# Shaping a nanobody against an addiction module component

Our starting design is a nanobody of 126 residues, modelled with all three CDR loops against a mostly helical target, an addiction module component from Rhodospirillales. The structures and outcomes that follow are computed predictions, plausible but never measured.

The target sequence: MSDVPVPTRQEIVDLLQAVLEGNSSRLAAAEWAAEVQENIESEDPEAVDPEMWHLLRLAASLDVKSGEAYLHSDNDIRDWIEGRK

The starting nanobody: QVQLVESGGGLVQAGGSLRLSCAVSGRSFRIYSFGWFRQAPGKEREFVAGITGYGDSTYVADSAKGRFTISRDNAKNSVYLQMDSLKPEDTALYYCAARVGITVSTLGEEEKYNYWGQGTQVTVSS

Predicted complex (target, then binder):
């Protein structure tokens, strides 16, 4: 049986924290999340932790803009890390 | 912050072997893909080999196929380049680099790499 490796919730939290600290760009994080999401959907989406899946979908939207600003603020990212959204 | 420190370079005779190591600091080593690049004097930096995060898929440049092997050890937060059958034209400064992204076909795209080490010198004498 071929297993697709999936991130843990904490690994996504760490990626989001790196974005807040300026250690990863929003674009790089969003591209990562989108690629992982596609791999999971093509293999077995039922096997993933729903809280991890939620954060992964949010991370995939980090590069989306509304006008000149990002749709999601740094405060939104902090809320995601802390579990408030 | 991710930091990369290469080691294992040195002087070796043609036909010999070296193993380069890249120690990676920072959290969540598993989310990163890594590449080894090299730059010889008077030449542009070129891709040598890469390995994805999650899945450990590898891609090796034509100049290194059959001679170099990239690997990673998630327990030691380390990336390795095993270089066998070394030739004088392999002489270069070798860099370890890290990126986010798991698509194997883009491992050679230098502009995708966000973090770079300072390099380790490999010199192959005849």
């Amino acid at each position: 049986m071929s297993d697709v490796p999936v991130p843990t919730r904490q690994e996504i939290v760490d990626l989001l924290q790196a974005v807040l600290e300026g250690n990863s760009s929003r674009l790089a994080a969003a591209e990562w999340a989108a690629e992982v999401q596609e791999n999971i959907e093509s293999e077995d989406p039922e096997a993933v932790d729903p809280e991890m899946w939620h954060l992964l979908r949010l991370a995939a939207s980090l590069d989306v803009k509304s006008g000149e600003a990002y749709l999601h603020s740094d405060n939104d990212i902090r809320d995601w890390i802390e579990g408030r959204k | 912050q991710v930091q990369l420190v290469e080691s294992g370079g040195g002087l070796v005779q043609a036909g010999g072997s070296l193993r380069l190591s890249c120690a990676v600091s920072g959290r969540s080593f598993r989310i990163y893909s890594f590449g080894w690049f090299r730059q010889a004097p008077g030449k542009e930096r070129e891709f040598v080999a890469g390995i994805t995060g999650y899945g450990d898929s590898t891609y090796v440049a034509d100049s290194a196929k059959g001679r170099f092997t990239i690997s990673r050890d998630n327990a030691k937060n380390s990336v390795y380049l095993q270089m066998d059958s070394l030739k004088p034209e392999d002489t270069a400064l070798y860099y370890c680099a890290a990126r986010v992204g798991i698509t194997v076909s883009t491992l050679g795209e230098e502009e995708k790499y966000n973090y770079w080490g300072q390099g380790t010198q490999v010199t192959v004498s005849s």

Numbering runs sequentially along each chain, without an antibody scheme.

In CDR1, R27 and R30 form salt bridges with the target's D14 and E11, while S28 hydrogen-bonds to D14. The binder's I31, Y54 and V100 gather around the target's W32. Further along CDR3, I102 meets the target's E35 and V36, and Y115 reaches its loop at N23 and S24.

Each mutant is built from, and compared with, the best design so far, which we call the reference.

## The loops around the target's E11 and W32

Does R27Y + I31F undermine what the starting design does well? Yes, predicted binding is weaker. Tyrosine cannot replace the binder arginine's salt bridge to target D14, and phenylalanine needs more room than I31 against the target's E11, L15 and W32. Either could be responsible, and the mutant has no reliable pose to tell us which.

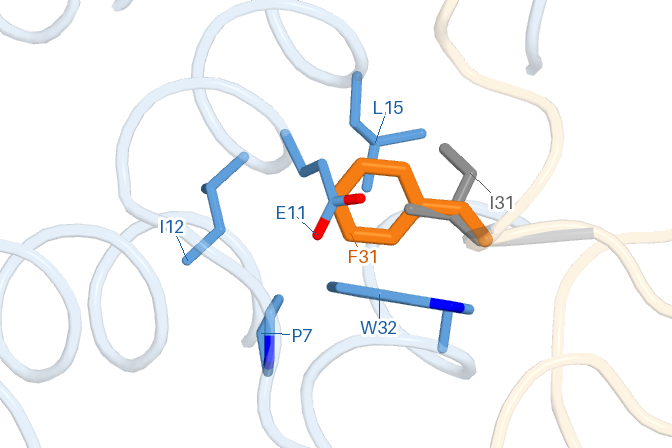
I31F, laid onto the reference pose near target E11, L15 and W32, with the old side chain gray, the new one orange and target residues blue. In every panel, a dashed line is a polar contact in that particular model; the discussion ignores those that don't recur across predictions.

What does S28T + G101F do to the interaction? It is predicted to loosen it, leaving the binder's placement uncertain. Threonine keeps the hydroxyl that S28 offers target D14 but adds a methyl group. G101 only grazes the target's W32 and E35, and a ring there may crowd them or restrict the loop.

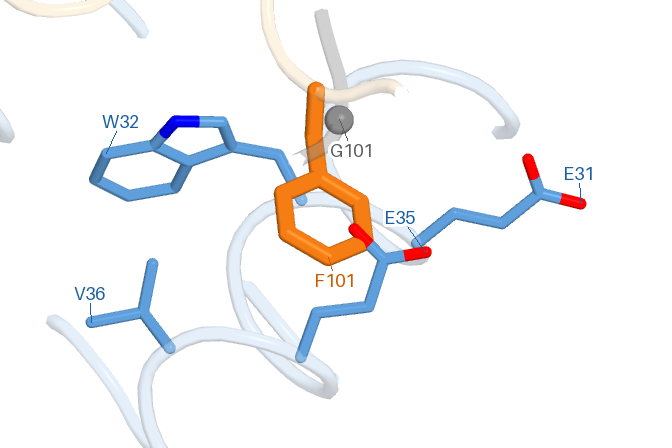
G101F, overlaid on the reference pose beside target E31, W32, E35 and V36.

Can Y54R + T103N out-bind the reference? No, it is expected to fall short, and no dependable pose emerges. The binder's Y54 rests on target P5, P7 and W32 and hydrogen-bonds to E11, so arginine trades an aromatic face for a flexible, charged chain. T103 hardly reaches target E35, but we cannot rule out a cost there too.

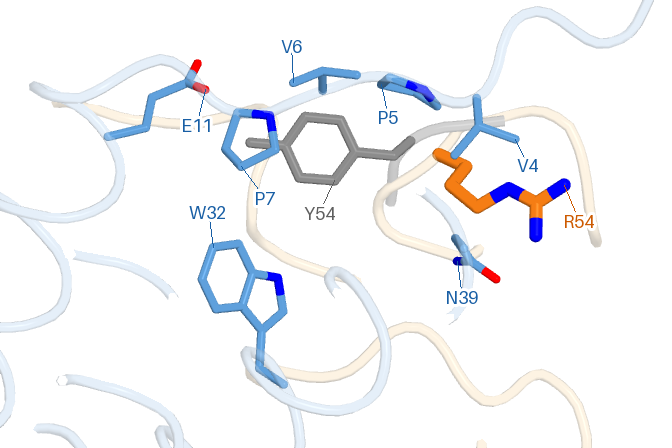
Y54R among target P5, P7, E11 and W32.

Does I31P + V100R give better affinity? No, computed affinity is poorer, with no settled geometry. The binder's I31 makes a backbone hydrogen bond to target W32, which proline could disturb by constraining the loop. Arginine also brings a charge to where V100 lies against that same tryptophan.

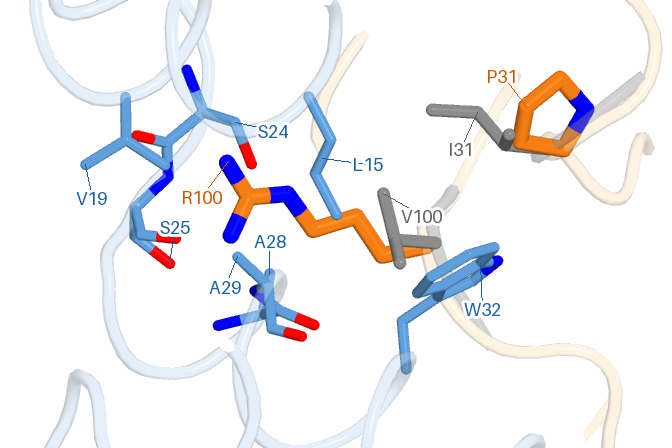
V100R and I31P, placed on the reference pose near target L15, S24, A28 and W32.

With Y54E, is binding tightened or loosened? Loosened, by the look of the prediction. The new contacts are unresolved, but glutamate removes the binder's ring from the target prolines and puts a negative charge near target E11. Repulsion is a reasonable suspicion.

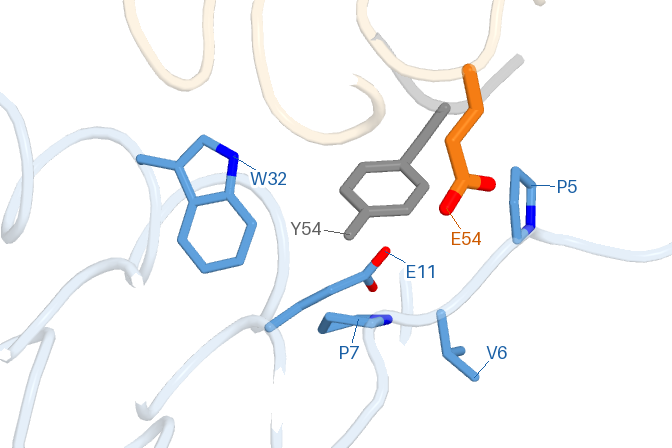
Y54E, overlaid on the reference pose by target P5, P7, E11 and W32.

Does I31K undercut the reference? Yes, modelled binding weakens and the pose becomes doubtful. A lysine on the binder might pair with target E11, but isoleucine also covers L15 and W32. We can infer that nonpolar packing is worth more here than another charge.

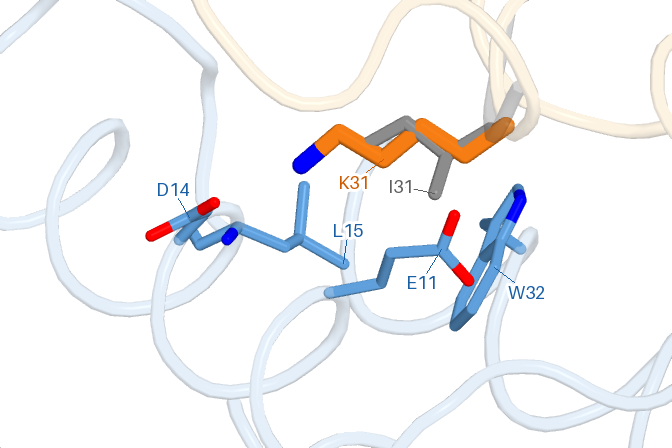
I31K, set on the reference pose among target E11, D14, L15 and W32.

What does S28K + Y54H do to the interaction? It loosens it in the prediction, which offers no trustworthy arrangement. Lysine replaces the binder's short hydrogen-bonding link to target D14, and histidine puts a smaller ring by the prolines. Adding positive charge near an acidic surface does not guarantee a gain.

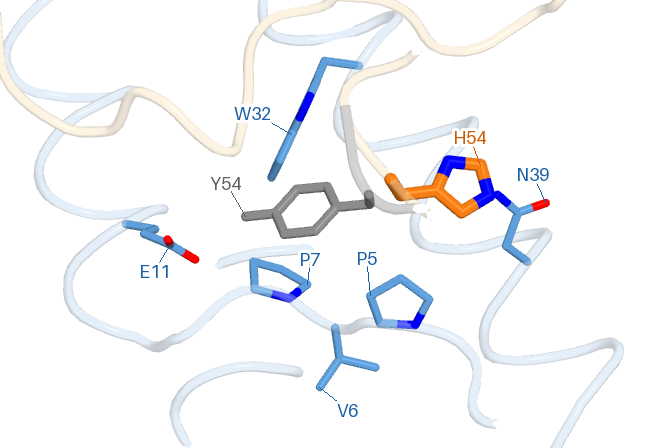
Y54H, laid onto the reference pose near target P5, P7, E11 and W32.

## CDR3 and the target's N23 loop

Can R30H + Y115M bind better than the reference? No, it is predicted to bind less well, without a clear pose. The binder's R30 reaches both target E11 and the backbone of V6, a difficult job for a shorter, mostly neutral histidine. Methionine, meanwhile, lacks the ring and hydroxyl that Y115 presents to the N23 loop. The two costs cannot be separated.

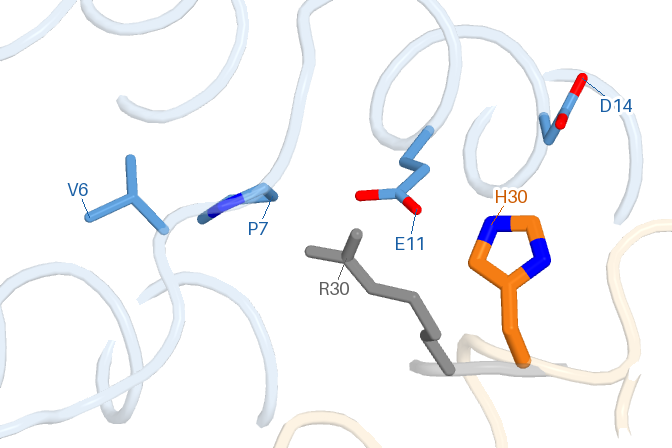
R30H beside target V6, P7, E11 and D14.

Does Y115W improve affinity? Yes, predicted affinity is better, and this mutant becomes the reference. The binder's tyrosine hydrogen-bonds to the backbone of target N23 and S24, whereas tryptophan keeps only the packing on N23. Those bonds appear dispensable. A broader ring may help, though the contacts alone do not explain the gain.

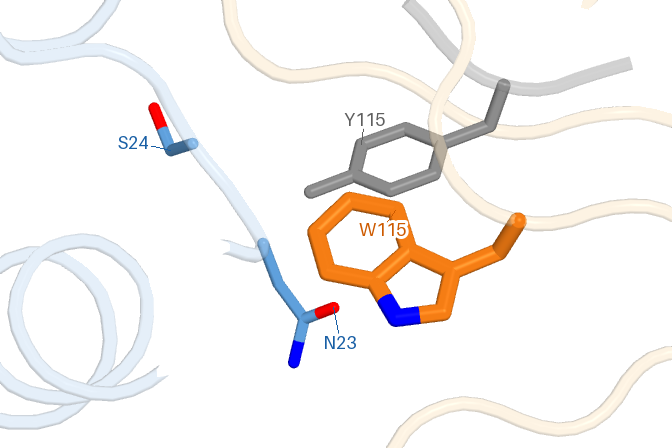
Y115W next to target N23 and S24.

## Across the W32 patch, the acidic helix and the N23 loop

With Y54R + V100N, is binding tightened or loosened? Greatly loosened, the prediction suggests, and the binder loses its defined placement. In the new reference, V100 lies against target L15, S24 and W32, while Y54 covers P5 and W32 and bonds to E11. Both swaps make the cover over W32 more polar, which may be the trouble.

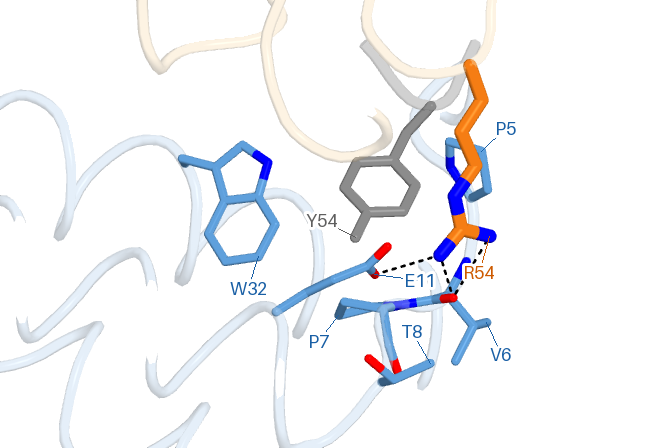
Y54R near target P5, P7, E11 and W32.

Does S28T alone undermine the reference? Yes, severely in the prediction, with no credible pose remaining. The binder's serine sits against target E11 and D14 and hydrogen-bonds to the latter. Threonine has a hydroxyl too, so we suspect that its branch next to the backbone fits poorly.

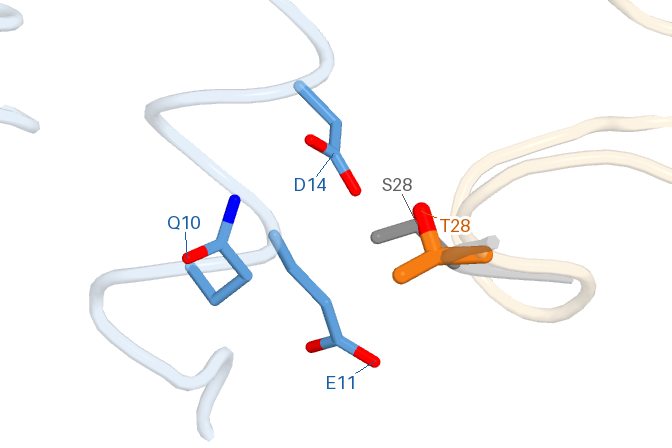
S28T, overlaid on the reference pose near target Q10, E11 and D14.

What does Y54N do to the interaction? It is expected to loosen it, and its contacts cannot be read with confidence. Asparagine is too small to reproduce the binder tyrosine's packing on target P5 and W32. With the neighboring residues unchanged, that loss seems to go uncompensated.

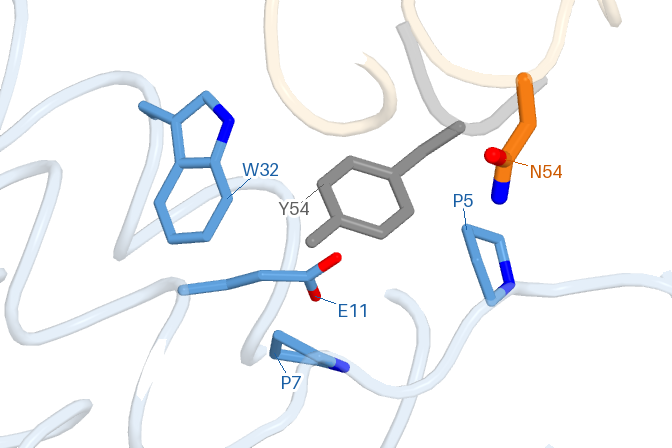
Y54N, placed on the reference pose by target P5, P7, E11 and W32.

Can N114S out-bind the reference? No, the prediction is roughly a tie, so the swap is not kept. Both binder residues rest against target N23, and serine adds a hydrogen bond to its backbone. An extra bond at an exposed edge may simply replace one with water.

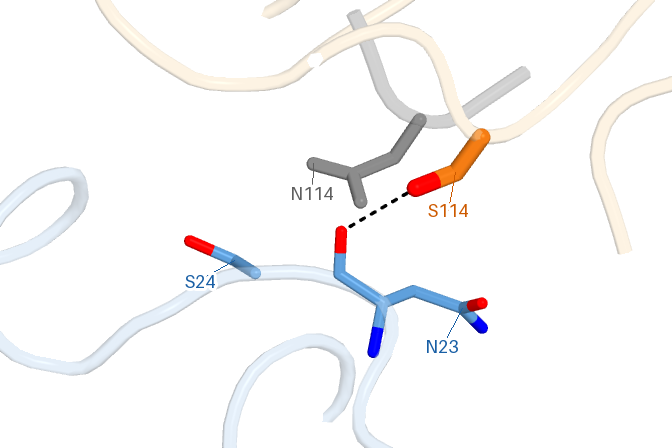
N114S beside target N23 and S24.

Does Y54N + V100L give better affinity? Yes, far better predicted affinity, and the pair joins W115 in the new reference. The binder's L100 packs on target A28 and W32, where valine met L15, S24 and W32, while N54 just brushes P5. I102 gains packing on target V36 and a backbone hydrogen bond to E35. In exchange, the binder's N114 and W115 leave N23, and S28 stops packing on D14 but keeps its hydrogen bond.

Since Y54N alone is unfavorable, leucine makes the difference in this background, perhaps by reseating CDR3. Without V100L alone, we cannot tell whether N54 helps or is merely tolerated.

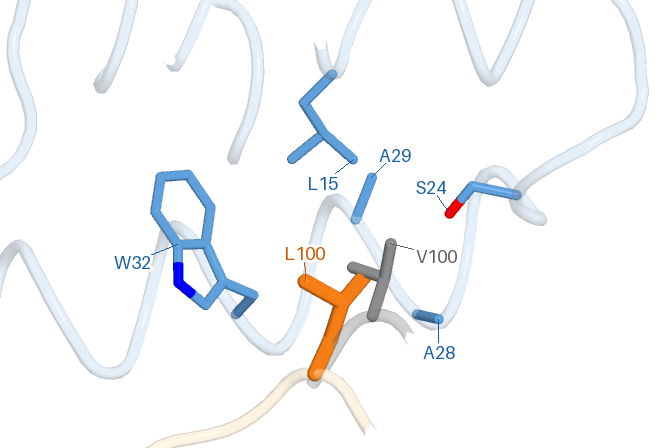
V100L among target L15, S24, A28, A29 and W32.

With R30K + L100F, is binding tightened or loosened? Sharply loosened, as modelled, with no stable answer for the pose. Lysine keeps the binder's charge but may not span target E11 and the V6 backbone as arginine does. Phenylalanine may be too bulky for leucine's place by A28 and W32. Either could account for the drop.

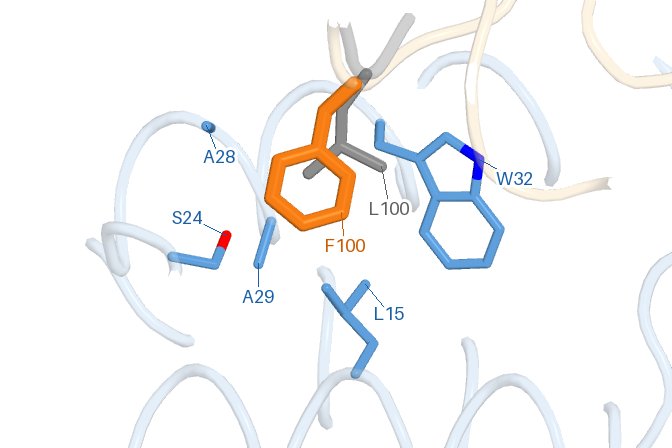
L100F, laid onto the reference pose near target L15, A28 and W32.

Does S28G weaken what the reference does well? Yes, predicted binding falls. Glycine gives up the binder's hydrogen bond to target D14 and its packing on E11, leaving only a glancing contact with D14. L100 gains contact with target L15, but apparently that does not make up for the missing side chain.

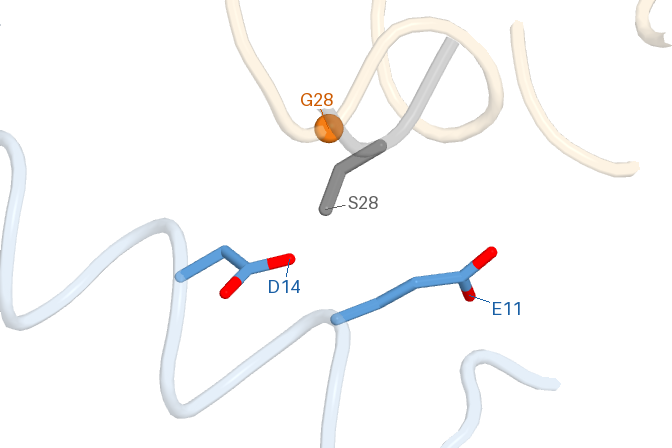
S28G beside target E11 and D14.

What does S28N + N114S do to the interaction? It is predicted to tighten it, and both swaps are kept. The binder's N28 still packs on target E11 and hydrogen-bonds to its backbone, replacing serine's bond to D14. L100 again picks up target L15. Binder position 114 makes no lasting contact before or after, and N114S was neutral earlier, so N28 is the likelier cause, although it is never tested alone.

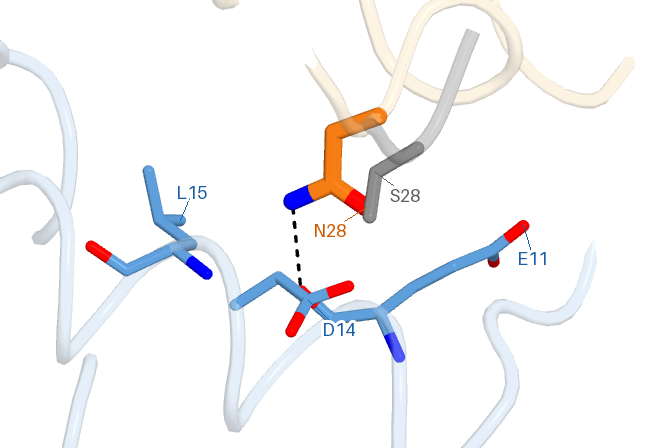
S28N near target E11, D14 and L15.

## The assembled interface

The best design overall carries S28N + Y54N + V100L + N114S + Y115W. It is predicted to bind far better than the starting design, with moderate confidence in its modelled interface.

Its sequence: QVQLVESGGGLVQAGGSLRLSCAVSGRNFRIYSFGWFRQAPGKEREFVAGITGNGDSTYVADSAKGRFTISRDNAKNSVYLQMDSLKPEDTALYYCAARLGITVSTLGEEEKYSWWGQGTQVTVSS

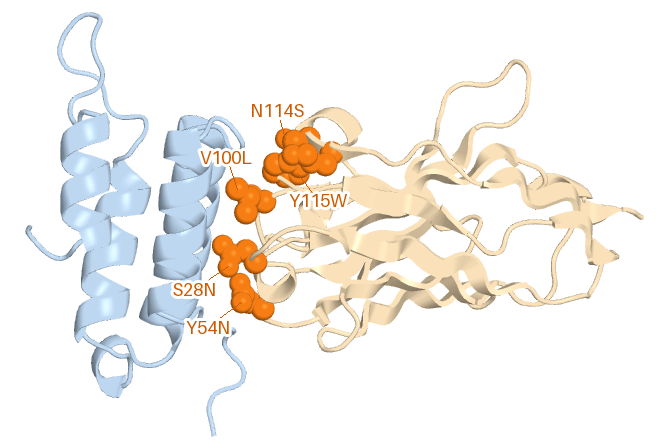
The whole final complex, with the target pale blue, the binder pale orange and side chains that differ from the start as orange spheres.

So what does this target want? The predictions favor nonpolar cover over its L15 and W32, supplied by the binder's I31 and L100, with the leucine also reaching target A28. Beside that patch, they favor keeping the binder's R27 and R30 paired with target D14 and E11, though each arginine is only ever changed alongside another residue. Binder position 28 seems to need a small polar side chain without a branch next to the backbone, such as serine or asparagine. The binder's I102 and T103 complete the interface, packing on target E35 and V36 and hydrogen-bonding to E35.

Binder position 54 depends on context, with tyrosine favored alongside V100 and asparagine workable alongside L100. Contact with the target's N23 loop appears optional. The predictions argue against lysine at binder position 31, glutamate at 54, and threonine or glycine at 28. Paired swaps also cast doubt on aromatic bulk at 31 or 100, proline at 31, and polar or charged side chains at 100.